The target is an antitoxin Xre/MbcA/ParS toxin-binding domain-containing protein from Pseudomonas.

Target sequence: MLHDLVHEGLPFEYLDRIASLLQAQRVVITKAICIAPSTLARRAIAGRFNAVESDRLVALVAVFEEALSLFENDVAAATEWMSSPVRGLGSKCPLDMLGTRVETKAVFDFIGQLERGVLV

Starting minibinder sequence: MSESKRYFEEARERLIDLLENGGSKSEVRRAVRRVDVAFDAYFEDLSSERPERLDRLIAAIEAQIEANQ

Predicted complex (target, then binder):
Amino acid sequence: MLHDLVHEGLPFEYLDRIASLLQAQRVVITKAICIAPSTLARRAIAGRFNAVESDRLVALVAVFEEALSLFENDVAAATEWMSSPVRGLGSKCPLDMLGTRVETKAVFDFIGQLERGVLV
Amino acid sequence: MSESKRYFEEARERLIDLLENGGSKSEVRRAVRRVDVAFDAYFEDLSSERPERLDRLIAAIEAQIEANQ
Repeated sequence: MLHDLVHEGLPFEYLDRIASLLQAQRVVITKAICIAPSTLARRAIAGRFNAVESDRLVALVAVFEEALSLFENDVAAATEWMSSPVRGLGSKCPLDMLGTRVETKAVFDFIGQLERGVLV
Repeated sequence: MSESKRYFEEARERLIDLLENGGSKSEVRRAVRRVDVAFDAYFEDLSSERPERLDRLIAAIEAQIEANQ
């Protein structure tokens, strides 16, 4: 119980840090983690995200690392790709696929296939 | 890069090699299962130490971007 409280959510400050990393507006991140504006305001007051929101933030950064590798460390290209519909992903944006582990894995698998030239 | 991330990447590379080199169906199925297991282990590690793991991941990304400059 007390141990769980220590490891619950990411500090709210990570929102702007991650937005800066992607060179994106804050709204890009909050949309990707599926957080409504009223909930976001409560998180700002609380100083941290909840566990589910935090998992999505971690997944977002992990996918971004993969996309950066794909785009040879071009931040703008990687971020734009993550924000755009991708036909190989059923025309979903990678940033819309962070809600479940299965979807996130699909994005990782797709990037790996592109890096090896298995899909064009 | 963490040990779990490296293990996941090795599993993914093995699967891709099998697909490219015509591995048997049973080899491919085993490799797919190994990738699934490795992916779950990787994300479990990321989630279990969120602030520290995330800081290390962000730092690795920043270094990756800087090395390209």

All structures and binding effects described here are computed predictions, not measurements.

## Design 1

Problem: What does p.Glu9Asn + p.Leu57Tyr + p.Ile61Phe do to the starting binder, the current lead?

Solution: It is predicted to impair binding, and no reliable complex emerges. In helix 3, Leu57 rests on target Val61, Ala62 and Glu65, and Ile61 on target Leu21, Phe64 and Glu65. Aromatic rings may crowd this surface, outweighing any relief from removing Glu9's charge near target Glu66.

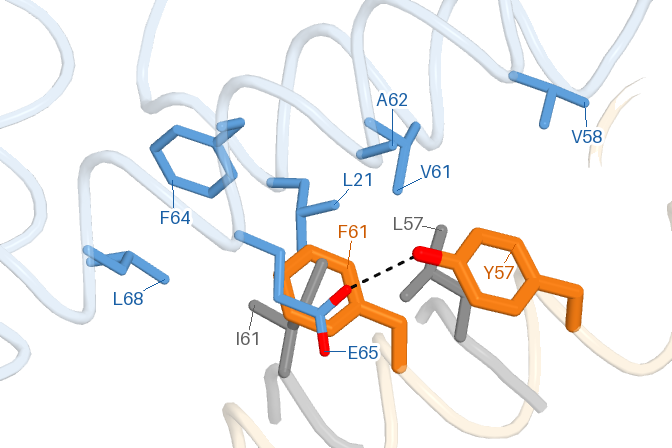
Binder swaps p.Leu57Tyr + p.Ile61Phe near target Leu21, Val61, Ala62 and Phe64, with old side chains gray, new ones orange and target residues blue. Throughout, dashed lines are the polar contacts of just the one model drawn; the text counts only contacts that most of the models share.

## Design 2

Problem: How does p.Asp36Glu + p.Phe43His + p.Arg50Lys fare?

Solution: The calculation strongly disfavors it and cannot place the binder with confidence. Asp36 pairs with target Lys105 and Arg50 with target Asp55, and both swaps preserve charge. Phe43, in helix 2, lies against target Ala59, Arg101, Thr104 and Phe108, so the smaller, more polar histidine is a plausible but unproven cause.

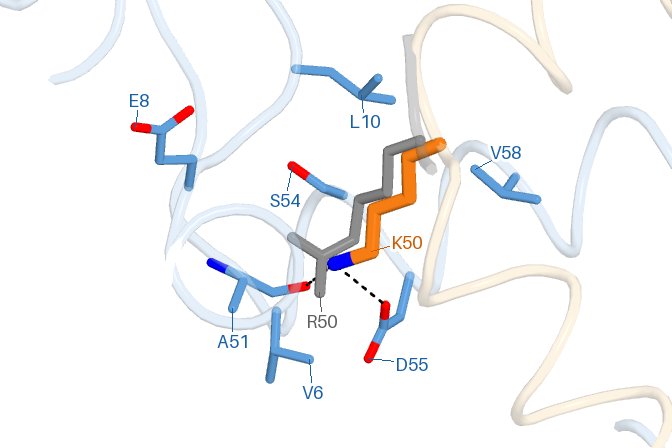
Binder swap p.Arg50Lys near target Glu8, Leu10, Ser54 and Asp55.

## Design 3

Problem: What follows from p.Arg50Glu + p.Ile65Ala + p.Asn68Glu?

Solution: This design is predicted to bind far more weakly, with no dependable pose. Glu50 would face target Asp55 with a like charge, and alanine would shrink Ile65's hydrophobic contact with target Leu68 and Val75. Glu68 would add acid where Asn68 bonds to the backbone of target Glu72. Any of these could contribute.

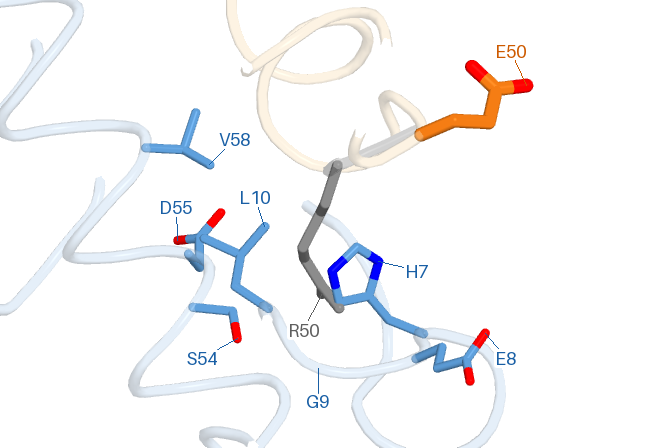
Binder swap p.Arg50Glu near target Glu8, Leu10 and Asp55.

## Design 4

Problem: What is the effect of p.Leu46Tyr?

Solution: It is predicted to impair binding severely, leaving the binder's placement uncertain. Leu46, in helix 2, makes a nonpolar contact with target Val58. The site probably lacks room for a long, rigid ring.

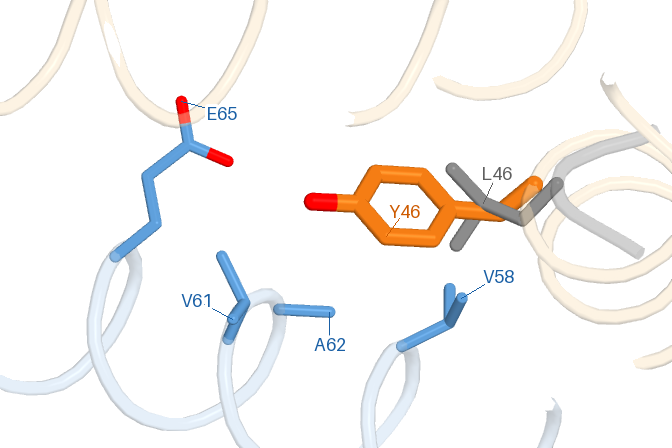
Binder swap p.Leu46Tyr near target Val58, Val61 and Ala62.

## Design 5

Problem: How does p.Asp55Asn compare with the current lead?

Solution: Predicted binding is essentially unchanged, and the swap is not kept. Binder Asp55, in helix 3, hydrogen-bonds to target Tyr14 and forms a salt bridge with target Arg17. Asparagine holds only a hydrogen bond to Arg17, and binder Ser47 loses its bond to the target's own Asp55. These polar links seem to contribute little overall.

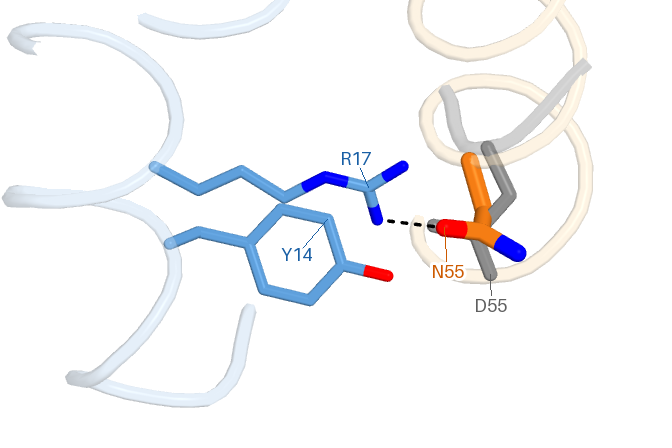
Binder swap p.Asp55Asn near target Tyr14 and Arg17.

## Design 6

Problem: What does p.Val32Gln do?

Solution: The calculation favors it, and this design becomes the current lead. Val32, in helix 2, has no lasting contact with the target, while glutamine just grazes target Lys105 and Asp109. A polar, helix-friendly residue may suit this charged edge, but such faint contacts do not explain the gain.

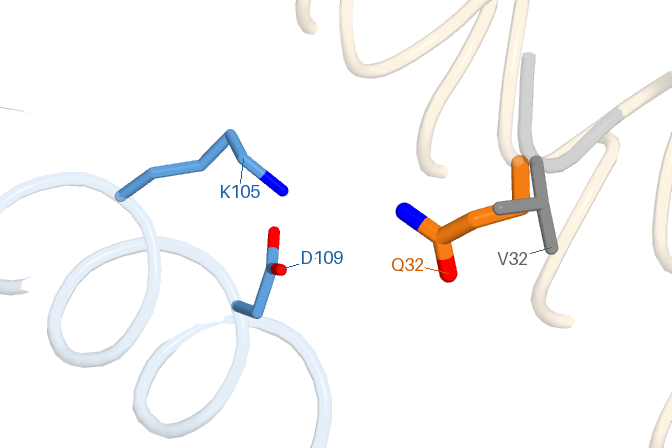
Binder swap p.Val32Gln near target Lys105 and Asp109.

## Design 7

Problem: How does p.Leu46Trp + p.Gln64Arg + p.Ile65Thr fare?

Solution: Binding is predicted to be much weaker, and no trustworthy arrangement is found. Tryptophan may overfill the space beside target Val58, as tyrosine seemed to. Arginine replaces Gln64, which hydrogen-bonds to target Asn73, and threonine offers target Leu68 and Val75 less hydrophobic surface. Their separate effects are unknown.

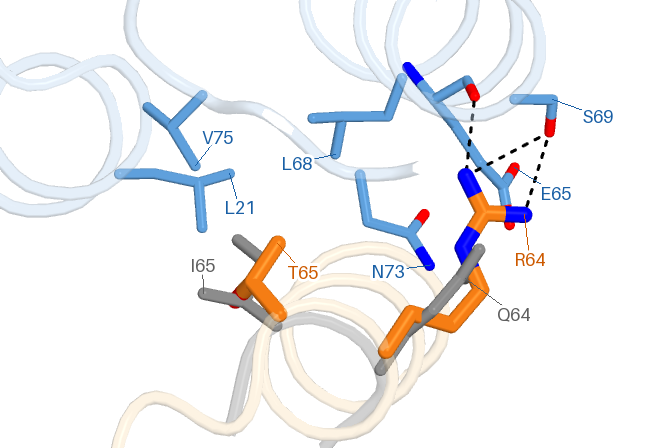
Binder swaps p.Gln64Arg + p.Ile65Thr near target Leu68, Asn73 and Val75.

## Design 8

Problem: What comes of p.Glu20Gln + p.Arg50Lys + p.Pro51Asp?

Solution: The combination is disfavored by the calculation. Gln20 trades a salt bridge with target Arg116 for a bond to its backbone. Lys50 still pairs with target Asp55 but misses arginine's bond to the Glu8 backbone, and Asp51 gives up proline's contact with target Leu10. The penalty may be shared among these losses.

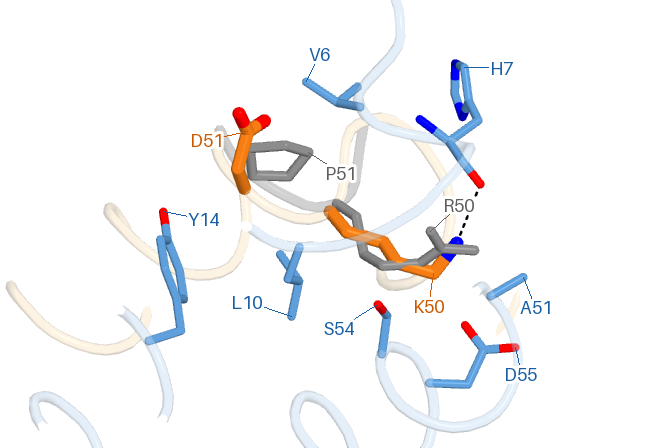
Binder swaps p.Arg50Lys + p.Pro51Asp near target Leu10, Tyr14 and Asp55.

## Design 9

Problem: What is the effect of p.Asp40Asn?

Solution: It is predicted to improve binding and joins Gln32 in the current lead. Asp40, in helix 2, forms a salt bridge with target Arg101, which asparagine only brushes. The contacts alone do not account for the gain, though nearby binder Glu44 can also pair with Arg101 and may make this charge dispensable.

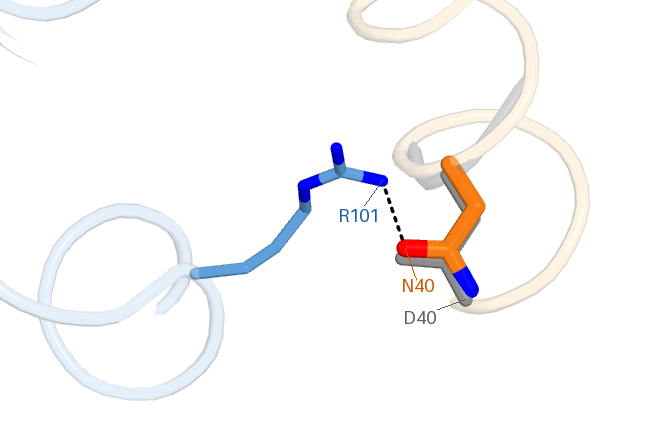
Binder swap p.Asp40Asn near target Arg101.

## Design 10

Problem: How does p.Ser47Lys compare?

Solution: This design is predicted to bind more weakly. Ser47, in helix 2, hydrogen-bonds to target Asp55. Lysine merely leans on that residue and brings positive charge near target Arg101, while binder Phe43 loses contact with target Phe108. Repulsion and disturbed packing are likely contributors.

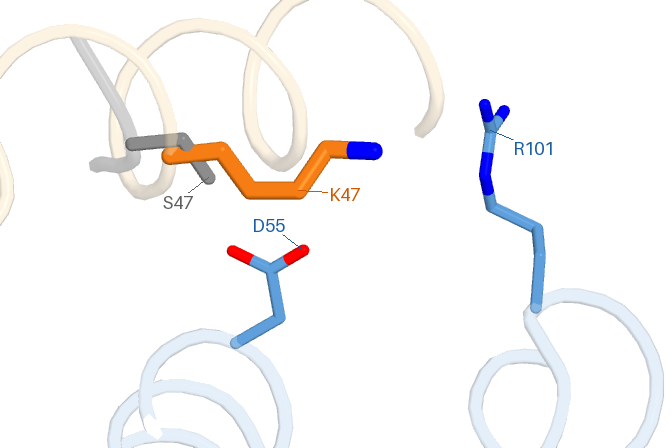
Binder swap p.Ser47Lys near target Asp55 and Arg101.

## Design 11

Problem: What does p.Phe39Met + p.Ile61Asn + p.Glu62Arg do?

Solution: It is heavily disfavored by the calculation, which yields no convincing complex. Methionine removes the ring that Phe39 sets against target Arg101, Thr104, Lys105 and Phe108. Asparagine puts a polar group where Ile61 meets target Leu21 and Phe64. Either could be costly, while Glu62 only skims Leu21.

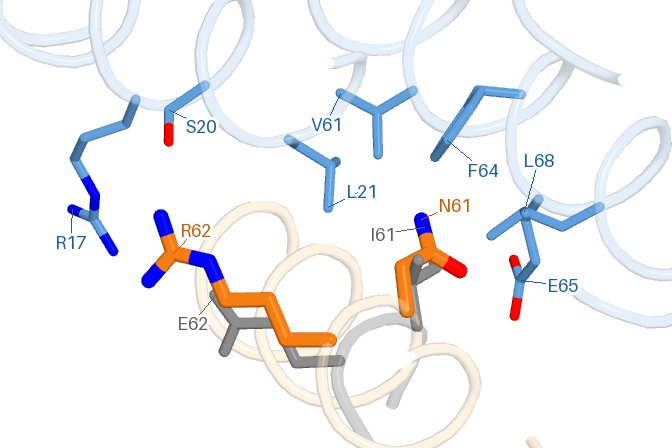
Binder swaps p.Ile61Asn + p.Glu62Arg near target Arg17, Leu21 and Phe64.

## Design 12

Problem: What follows from p.Phe39Tyr?

Solution: Binding is predicted to be sharply impaired. Tyrosine gains hydrogen bonds to the backbone of target Arg101 and Lys105, but no longer packs against Arg101 or Thr104. Binder Leu57 also slips off target Glu65. The hydroxyl apparently displaces a snug ring, at a cost the new bonds do not repay.

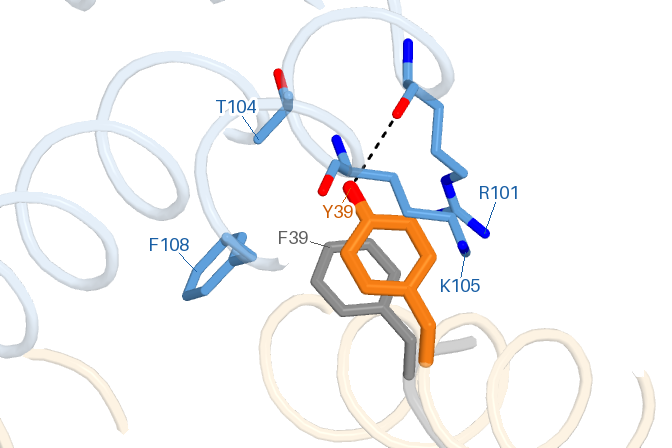
Binder swap p.Phe39Tyr near target Arg101, Thr104, Lys105 and Phe108.

## Design 13

Problem: How does p.Ile58Thr fare?

Solution: The design is predicted to bind much more weakly. Ile58, in helix 3, spans target Tyr14 and Leu21, whereas threonine reaches only Leu21. Other contacts shift, with binder Phe43 leaving target Phe108. A smaller, polar side chain probably underfills this hydrophobic patch.

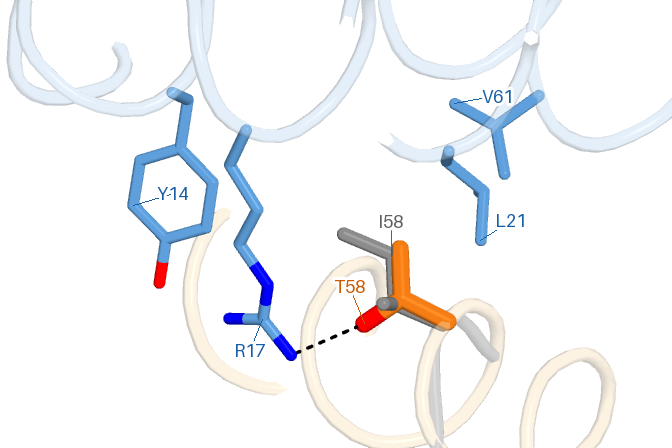
Binder swap p.Ile58Thr near target Tyr14 and Leu21.

## Design 14

Problem: What is the effect of p.Ile16Val?

Solution: The calculation disfavors it. Valine, like isoleucine, rests on target Arg116 from helix 1. However, binder Glu13 loses its packing and salt bridge with Arg116, and Glu20 leaves target Val118. The cost may come through these neighbors rather than from side-chain size itself.

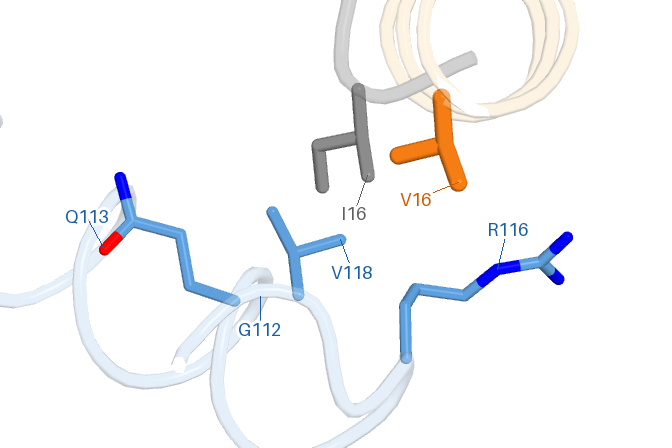
Binder swap p.Ile16Val near target Arg116 and Val118.

## Design 15

Problem: What does p.Arg12Trp do?

Solution: It is predicted to impair binding. Arg12, in helix 1, forms a salt bridge with target Glu66 and bonds to the Phe108 backbone. Tryptophan instead bonds to target Asp109 and lies against Gly112 and Gln113. These contacts seem a poor substitute for a positive charge beside Glu66.

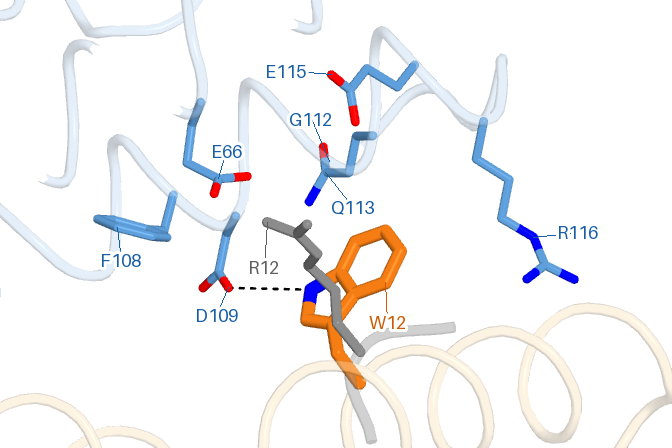
Binder swap p.Arg12Trp near target Glu66, Phe108, Asp109 and Gln113.

## Design 16

Problem: How does p.Glu13Trp + p.Asn40Gln + p.Asn68Ser compare?

Solution: Weaker binding is predicted. Trp13 abandons glutamate's salt bridge with target Arg116, while Gln40 and Ser68 keep their predecessors' contacts with target Arg101 and Asn73. Binder Asp17 and Glu44 also lose their bridges to Arg116 and Arg101, respectively. Lost charge pairing is a likely cause, though no swap is isolated.

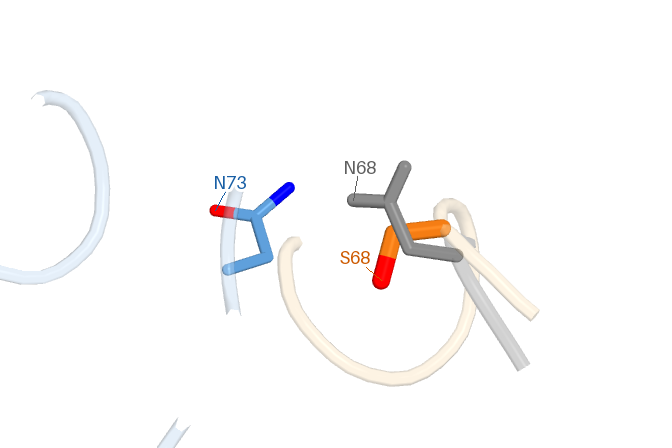
Binder swap p.Asn68Ser near target Asn73.

## Design 17

Problem: What comes of p.Glu13Gln?

Solution: The swap is disfavored by the calculation. Glutamine has a similar shape but offers target Arg116 only a hydrogen bond, and binder Asp17 and Glu20 lose their salt bridges to it too. Glu13's charge may hold the arginine within reach of the whole acidic cluster.

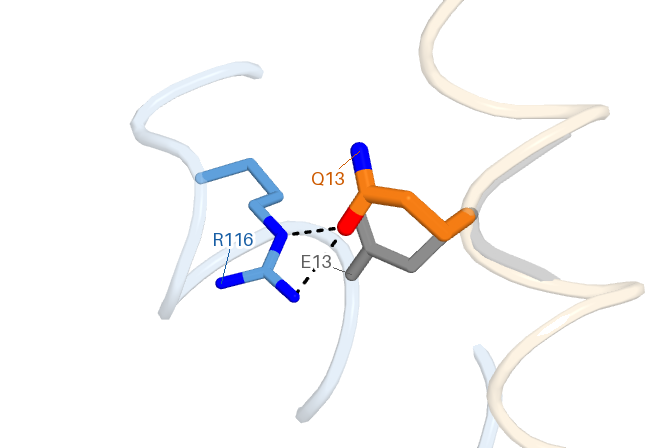
Binder swap p.Glu13Gln near target Arg116.

## Design 18

Problem: How does p.Ile16Gly + p.Gln32Ser + p.Glu44Asp fare?

Solution: It is predicted to bind more tightly and becomes the current lead. Gly16 scarcely meets target Arg116 but, unlike valine, leaves Glu13's salt bridge intact. Position 32 has no stable target contact before or after. Asp44 keeps the bridge to target Arg101, and binder Asn40 gains a backbone hydrogen bond with that arginine. The shorter acid may position it better, but no swap can be credited alone.

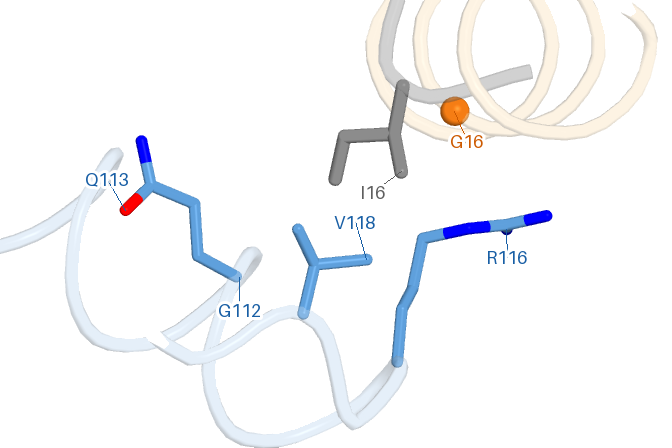
Binder swap p.Ile16Gly near target Gly112, Arg116 and Val118.

## What the target wants

Design 18 is the best overall. It carries p.Ile16Gly + p.Val32Ser + p.Asp40Asn + p.Glu44Asp relative to the start, has a confidently modelled interface, and is predicted to bind far more tightly.

Final sequence: MSESKRYFEEARERLGDLLENGGSKSEVRRASRRVDVAFNAYFDDLSSERPERLDRLIAAIEAQIEANQ

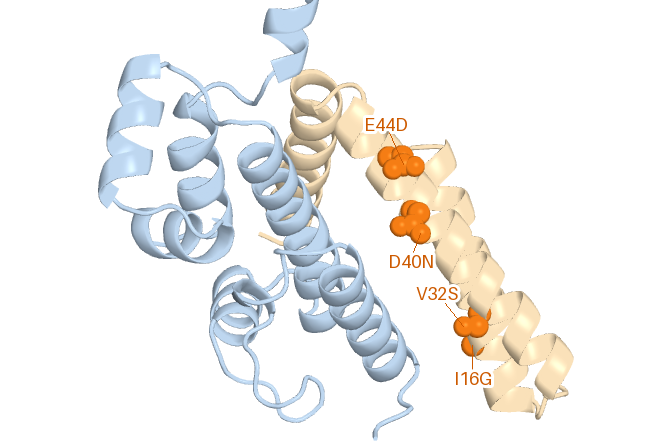
The final complex, with the target pale blue, the binder pale orange and side chains that differ from the start as orange spheres.

The predictions favor a closely fitted hydrophobic core. Binder Phe39 and Phe43 cover the target around Thr104 and Phe108, Leu46 meets Val58, and Ile58 spans Tyr14 and Leu21. Binder Leu54, Leu57, Ile61 and Ile65 extend this surface, though none is varied alone.

Around that core, they favor binder Arg12 opposite target Glu66, and Glu13 with its acidic neighbors opposite Arg116. Near target Arg101, the preferred design has neutral Asn40, acidic Asp44 and small Ser47. Binder Arg50 faces target Asp55 and stays unchanged, while binder position 55 tolerates an amide. The gains come at the rim, where position 32 accepts polar residues and position 16 can do without a side chain.

The calculations argue against a hydroxyl on ring 39, aromatic bulk at 46, a small polar residue at 58, valine at 16, lysine at 47, and removing the charge at 12 or 13.